# Mutating a nanobody against ThiS

The target is the sulfur carrier protein ThiS from Haloferax: MQVTVYGPLRSAAGGKTVDVAPSGATVRDLLDAFVARHPSAETHLYDESGGVRPSVRVMVGARKAALDDAIPDGEPVKLFPAMRGG

The starting nanobody, numbered sequentially along its chain, is: EVQLVESGGGVVQPGGSLRLSCVASRIIGSSNVMAWYRQTPGNQRDWLATITYRGTTDYADSVKGRFTVSRDNAKNTVYLQMNSLRPEDTALYYCRDTFYGYWGQGTLVTVSS

This is the structural model for those sequences.
């Protein structure tokens, strides 16, 4: 599936839009697959304990998706890295 | 401080197999994403494989189907199973904690014809 990435994720992924092949059905699985392909993105998405940083956002259409939500078909997906202050 | 220690390198014939290990000498945070790289003289370190804490893996095209990365989180250990080895796989192999950017000292793999 295609995902639009922002900020330092563009450098990590080598572009503004990247293909991601999730190994599972959830948004969490999408993030995991993204980092497996682009390991330099890890610090922008996860904290040192392996938790997704609170300020990371995955937008599906106009709404923020929760990590355990199903990955949608046919809607635009945008991934924003962590910001200061969370 | 944290050290990563690679082991399992050695001399092997083409078509042979080796299993490399990478052990953290101290407990590091999540050990969320671990990666294997290799380096030949005069070149940059090349990414080979990644494994996340949840066990998701990905591979460089040059090793896909021949190399398998795995982990045992209870032992703070990541493995690289290398099969169907070729002379071009001769290199110094490193593991890396990608979150903190730590490198191991490397383990030498020589594939001699």

All structures and binding effects here come from computation, not measurement.

1. The binder's Tyr53, in CDR2, has no steady contact with the target. Should Y53R be avoided? No, it boosts predicted binding and enters the working design. The arginine grazes the target's Ser49 and Gly50, and the binder's Tyr100 now rests against target Glu48. A positive charge may suit this acidic loop.

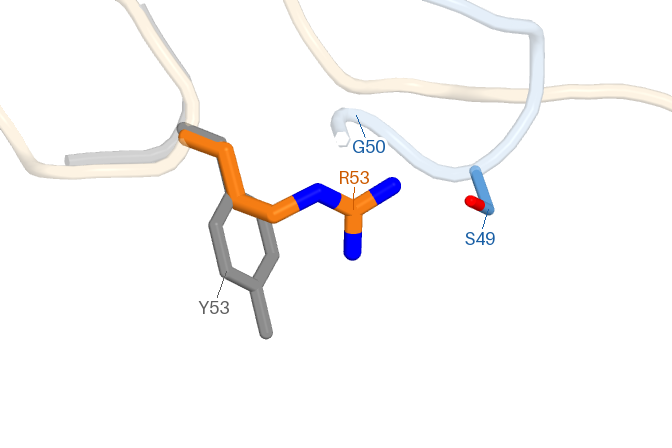
Y53R near target Ser49 and Gly50, with the old side chain gray, the new one orange and target residues blue. Each close-up shows one of several predicted models, with close polar atoms joined by dashes; the discussion ignores those that don't recur across predictions.

2. In CDR3, Thr98 touches target Pro39 and hydrogen-bonds to Glu42, while Phe99 lies against target Glu42, Thr43, Asp47 and Glu48. Is predicted binding better after T98M/F99Y, or not? Better, yes, and both mutations are kept. Met98 packs against Pro39 and Glu42, and Tyr99 adds hydrogen bonds to the target's Arg53 and Glu48 backbone. Either mutation could be responsible.

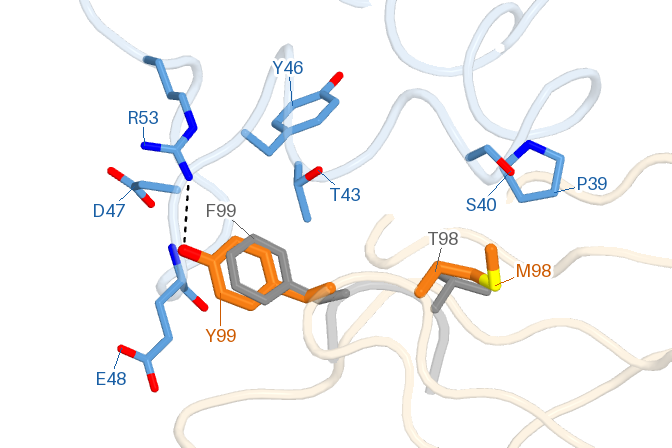
T98M/F99Y with target Pro39, Thr43, Asp47, Glu48 and Arg53.

3. The binder's Arg53 now hydrogen-bonds to the target's Ser49 backbone and touches Gly50. Up, down or flat: predicted binding after R53S? Down. Serine makes no steady contact, probably because it is too short to reach the loop.

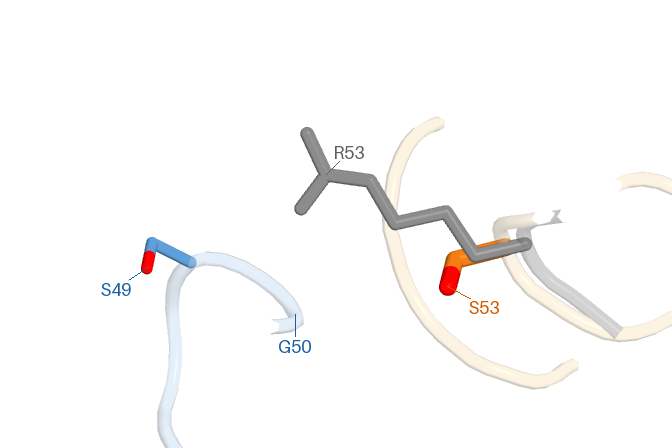
R53S beside target Ser49 and Gly50.

4. Thr50, in CDR2, sits against target Ala36 and hydrogen-bonds to its backbone. How would modelled binding shift with T50G? It would likely weaken. Glycine only brushes the target's Ala36 and Pro39. Other binder residues pick up contacts, but apparently cannot replace threonine's hydroxyl and close fit against the helix.

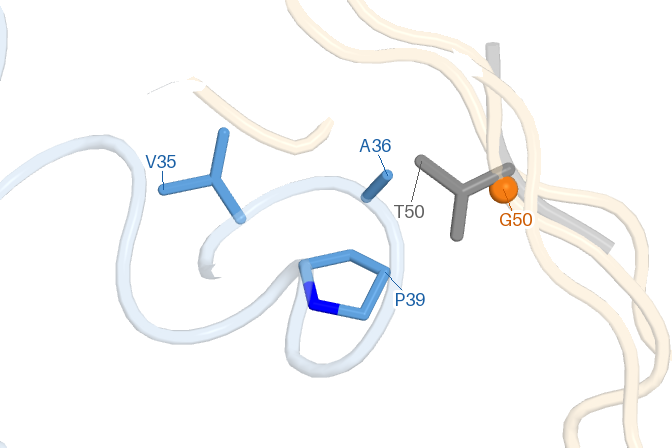
T50G with target Val35, Ala36 and Pro39.

5. Does I28S/T50Y, changing a CDR1 isoleucine with no steady contact and the threonine on target Ala36, bring stronger predicted binding than the working design? No, it weakens greatly. The binder adopts a different pose, with Tyr50 against target Ala33 and Ala36 and bonded to the Ala21 backbone. Ser28 still makes no steady contact, so tyrosine's bulk is the likelier cause.

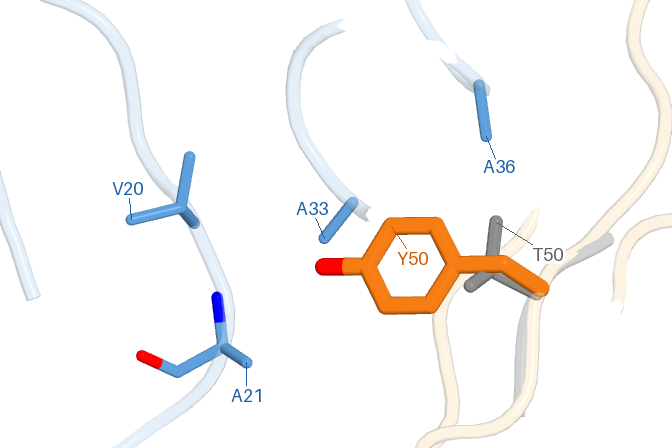
T50Y near target Ala21, Ala33 and Ala36, with the old binder laid onto the new pose.

6. The binder's Arg53 contacts target Ser49 and Gly50, and its CDR2 neighbor Thr56 hydrogen-bonds to target Asp32. Does R53T/T56Y lose or gain predicted affinity? It loses a great deal. Thr53 hardly reaches Gly50. Tyr56 meets target Asp29 and Asp32, but the binder's Thr52 loses its hold on Asp32. Crowding at the helix may compound the loss of the arginine.

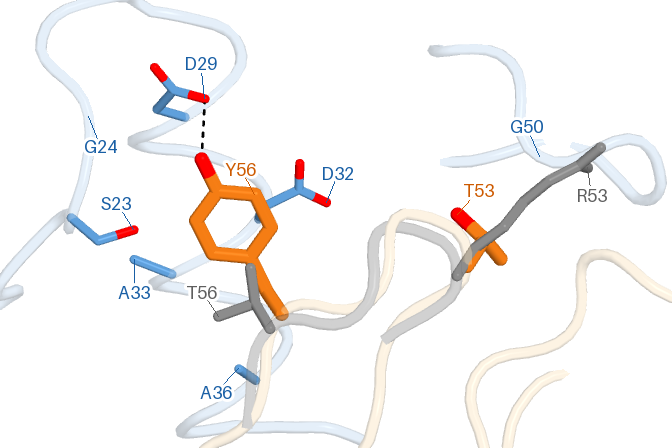
R53T/T56Y with target Asp29, Asp32 and Gly50.

7. Asp58, in CDR2, touches target Ala36 and forms a salt bridge with Arg37. Should R53G/D58K, which also removes the binder's arginine from target Ser49 and Gly50, be avoided? Yes, predicted binding drops sharply. No reliable pose emerges. Lysine would plausibly repel Arg37, though its effect cannot be separated from glycine's.

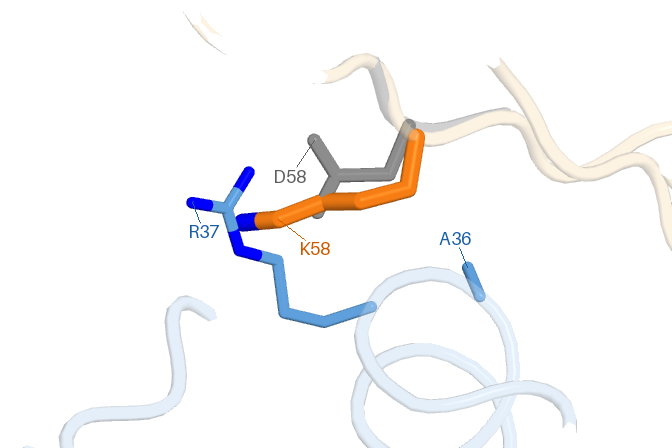
D58K near target Ala36 and Arg37, with the variant laid onto the earlier design's pose.

8. Ser30, in CDR1, skims target Glu48 and Ser49, while Tyr100, in CDR3, packs against Glu48 and hydrogen-bonds to it. Is predicted binding better after S30E/Y100N? No, it is worse. Asn100 has no steady contact, and Glu30 only grazes Ser49. Both losing the ring and adding negative charge near an acidic loop could hurt.

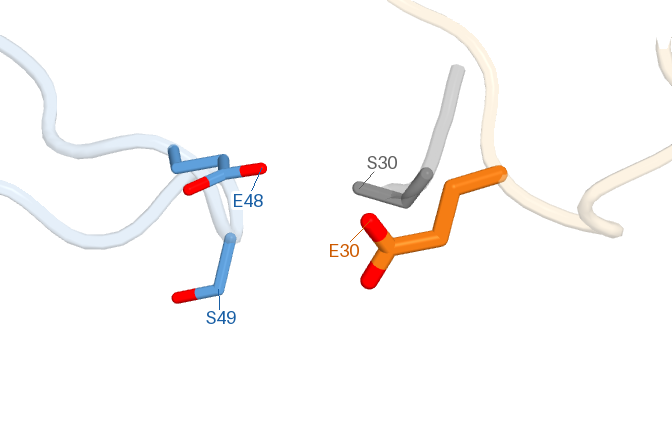
S30E beside target Glu48 and Ser49.

9. The binder's Tyr99 spans target Glu42, Thr43, Asp47 and Glu48, with hydrogen bonds to the target's Arg53 and Glu48 backbone. Does Y99L send predicted binding up, down or nowhere? Down. Leucine still packs against Glu42 and Glu48 and gains a backbone hydrogen bond to Thr43, but loses Asp47 and both earlier bonds. A flat ring probably covers this patch better.

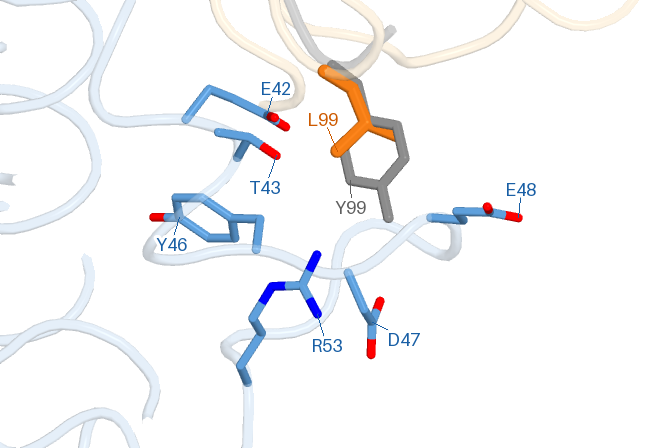
Y99L with target Glu42, Thr43, Asp47, Glu48 and Arg53.

10. In CDR1, Asn32 just brushes target Glu48, and Val33 rests on target Val35 and Glu42. How would modelled binding shift with N32H/V33T? It would probably strengthen, and both mutations join the working design. His32 packs against Glu48 and hydrogen-bonds to its backbone. Thr33 keeps valine's packing and bonds to Glu42 through both backbone and side chain. Each may help by giving the target a polar partner.

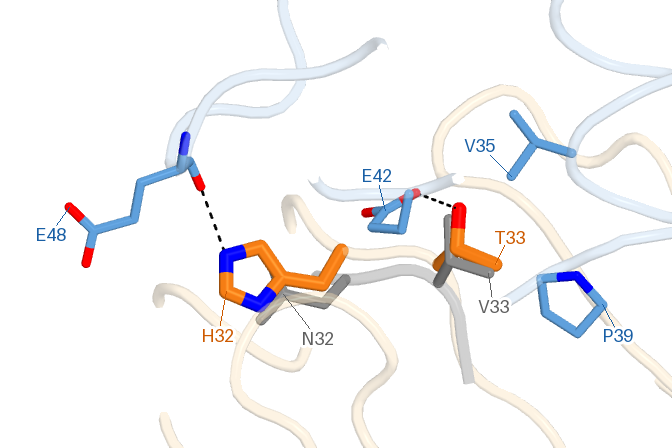
N32H/V33T with target Val35, Glu42 and Glu48.

11. Ser31, in CDR1, now touches target Ser49, and the binder's Tyr99 covers its usual patch and bonds to target Arg53. Does S31Y/Y99H bring stronger predicted binding? No, it roughly matches the working design, which is retained. Tyr31 still touches Ser49. His99 preserves the packing and bonds to target Glu42 instead, suggesting that another ring can serve.

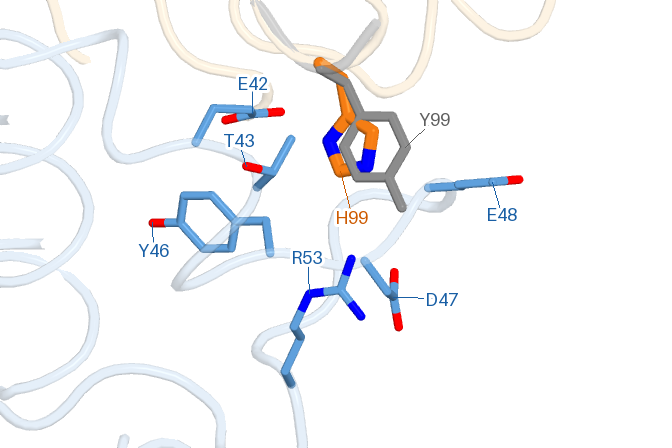
Y99H with target Glu42, Thr43, Asp47, Glu48 and Arg53.

12. Ile27, in CDR1, grazes target Glu48, and the binder's Thr56 leans on target Asp32. Is predicted affinity lost or gained with I27E/T56S? It is lost. Glu27 makes no steady contact. Ser56 hydrogen-bonds to Asp32, but the binder's Arg54 loses its salt bridge to that residue. This loss, or repulsion between Glu27 and Glu48, may explain the decline.

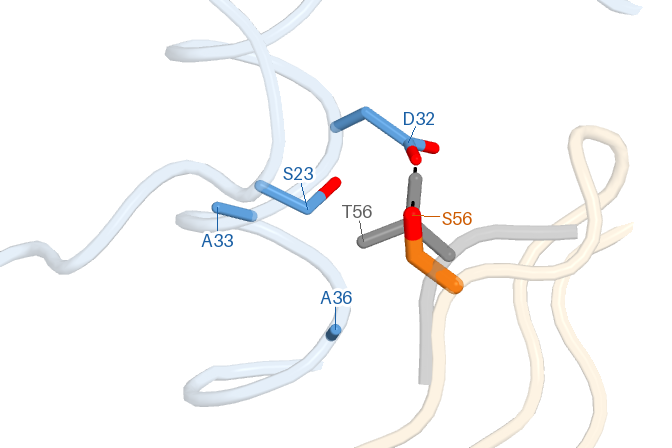
T56S with target Asp32, Ala33 and Ala36.

13. The binder's Thr33 fits against target Val35 and Glu42, and its Tyr100 holds target Glu48. Should T33R/Y100N be avoided? Yes, predicted binding falls steeply, and no dependable pose is found. Y100N also appeared in the milder loss of trial 8, which hints that arginine is too large for position 33, despite the opposite charge on Glu42.

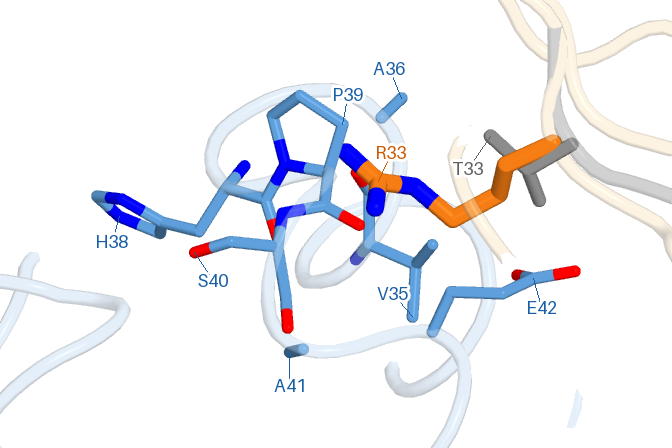
T33R near target Val35, Pro39 and Glu42, with the variant laid onto the earlier design's pose.

14. The binder's Ser31 touches target Ser49, and its Tyr99 bonds to target Arg53. Is predicted binding better after S31I/Y99F, or not? Not better, but about unchanged, so neither is kept. Ile31 loses contact, while Phe99 retains the ring's packing without the hydrogen bond. The hydroxyl looks dispensable, although new contacts from the binder's Arg53 to target Glu48 and Ser49 may compensate.

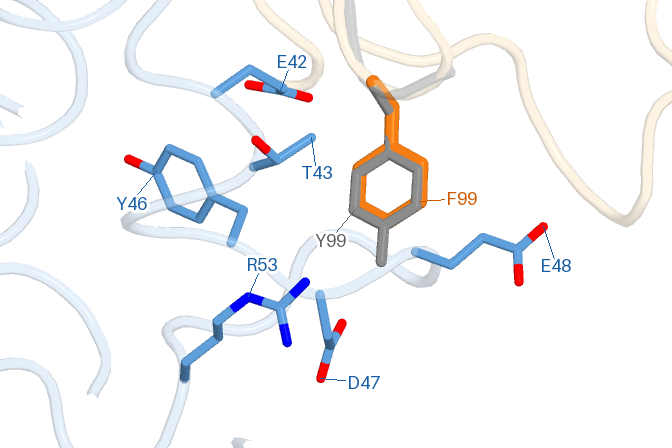
Y99F with target Glu42, Thr43, Asp47, Glu48 and Arg53.

15. In the working design, the binder's Arg53 only packs against target Gly50, and its Tyr99 bonds to the target's own Arg53. Up, down or flat: predicted binding after R53S/Y99H? Flat, and the working design stays. Ser53 skims Gly50, and His99 again keeps the packing and bonds to target Glu42. R53S alone hurt in trial 3; perhaps the arginine matters less without its bond to Ser49, but the contacts do not settle this.

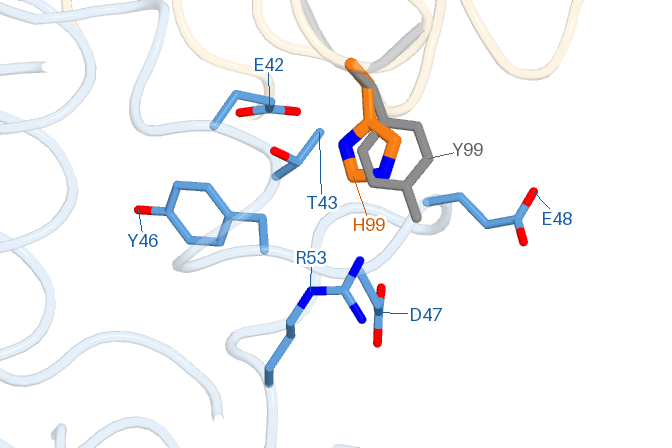
Y99H among target Glu42, Thr43, Asp47, Glu48 and Arg53.

16. How would modelled binding shift with D58E/Y99N, which changes the binder's salt-bridge partner for target Arg37 and its ring over target Glu42, Thr43, Asp47 and Glu48? It would likely weaken. Glu58 keeps the bridge, but Asn99 packs only against Glu42 and bonds to the Asp47 backbone. The binder's Arg54 also loses its bridge to target Asp32. As with leucine, the missing ring is the likelier cause.

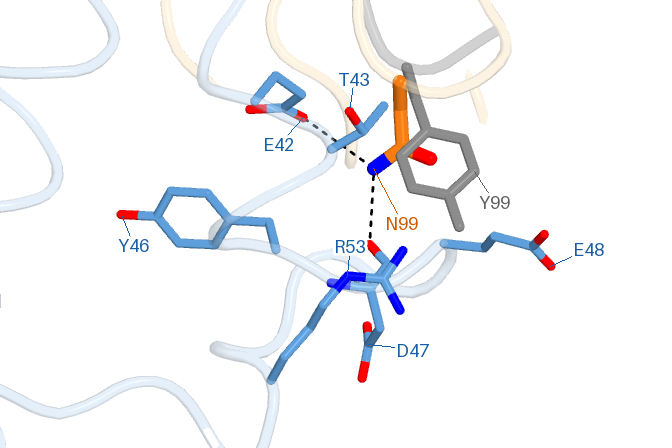
Y99N with target Glu42, Thr43, Asp47, Glu48 and Arg53.

17. The binder's Thr33 hydrogen-bonds to target Glu42, and its Arg53 rests on target Gly50. Does T33V/R53Q bring stronger predicted binding? No, it weakens. Val33 keeps the packing and backbone bond but has no hydroxyl for Glu42, and Gln53 merely grazes target Tyr46 and Gly50. The lost hydroxyl, the lost charge or both may account for this.

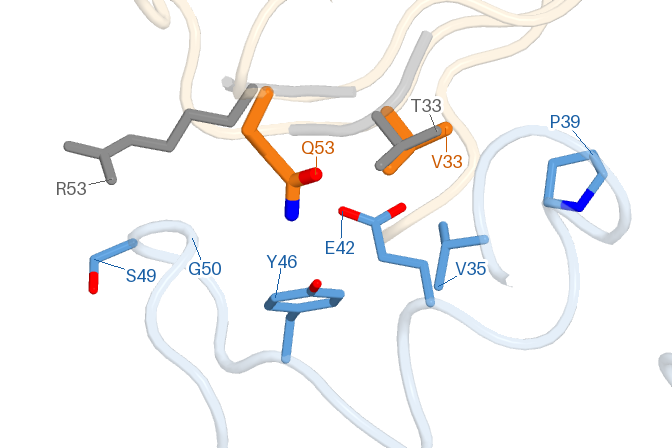
T33V/R53Q with target Val35, Glu42, Tyr46 and Gly50.

The best design is that of trial 10, which carries N32H/V33T/Y53R/T98M/F99Y and is predicted to bind far better than the starting nanobody: EVQLVESGGGVVQPGGSLRLSCVASRIIGSSHTMAWYRQTPGNQRDWLATITRRGTTDYADSVKGRFTVSRDNAKNTVYLQMNSLRPEDTALYYCRDMYYGYWGQGTLVTVSS

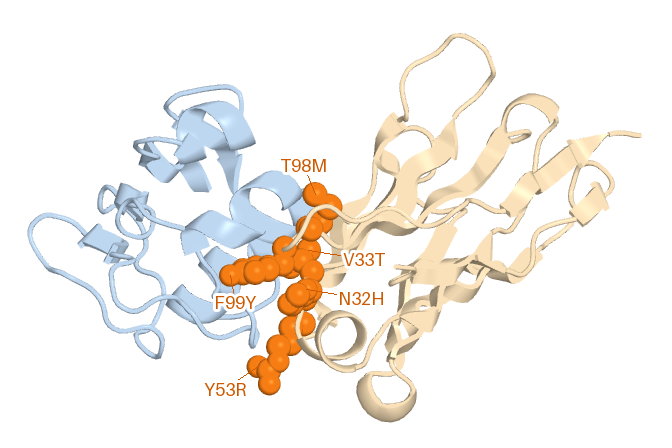
The final complex, with the target pale blue, the binder pale orange and the side chains that differ from the start as orange spheres.

Along the target's helix from Arg28 to Arg37, the predictions favor small residues and complementary charges. Threonine at binder position 50 fits against Ala36, with Thr52 and Thr56 beside Asp32. The binder's Arg54 pairs with target Asp29 and Asp32, and an acid at binder position 58 pairs with Arg37.

Across the target's stretch from Pro39 to Gly50, they favor rings and hydrogen-bond donors. Binder position 99 does best with a ring, whether tyrosine, phenylalanine or histidine. The binder's Thr33 and Met98 meet target Glu42, and its His32 and Tyr100 meet Glu48, though these were tested only in paired mutations. Arginine is favored at binder position 53, if not always needed, and position 31 appears tolerant.

The predictions argue against glycine at binder position 50 and against losing the ring at 99. On the weaker evidence of paired mutations, they also discourage bulk at 33, 50 or 56, asparagine at 100, a positive charge facing target Arg37, and extra acids near target Glu48.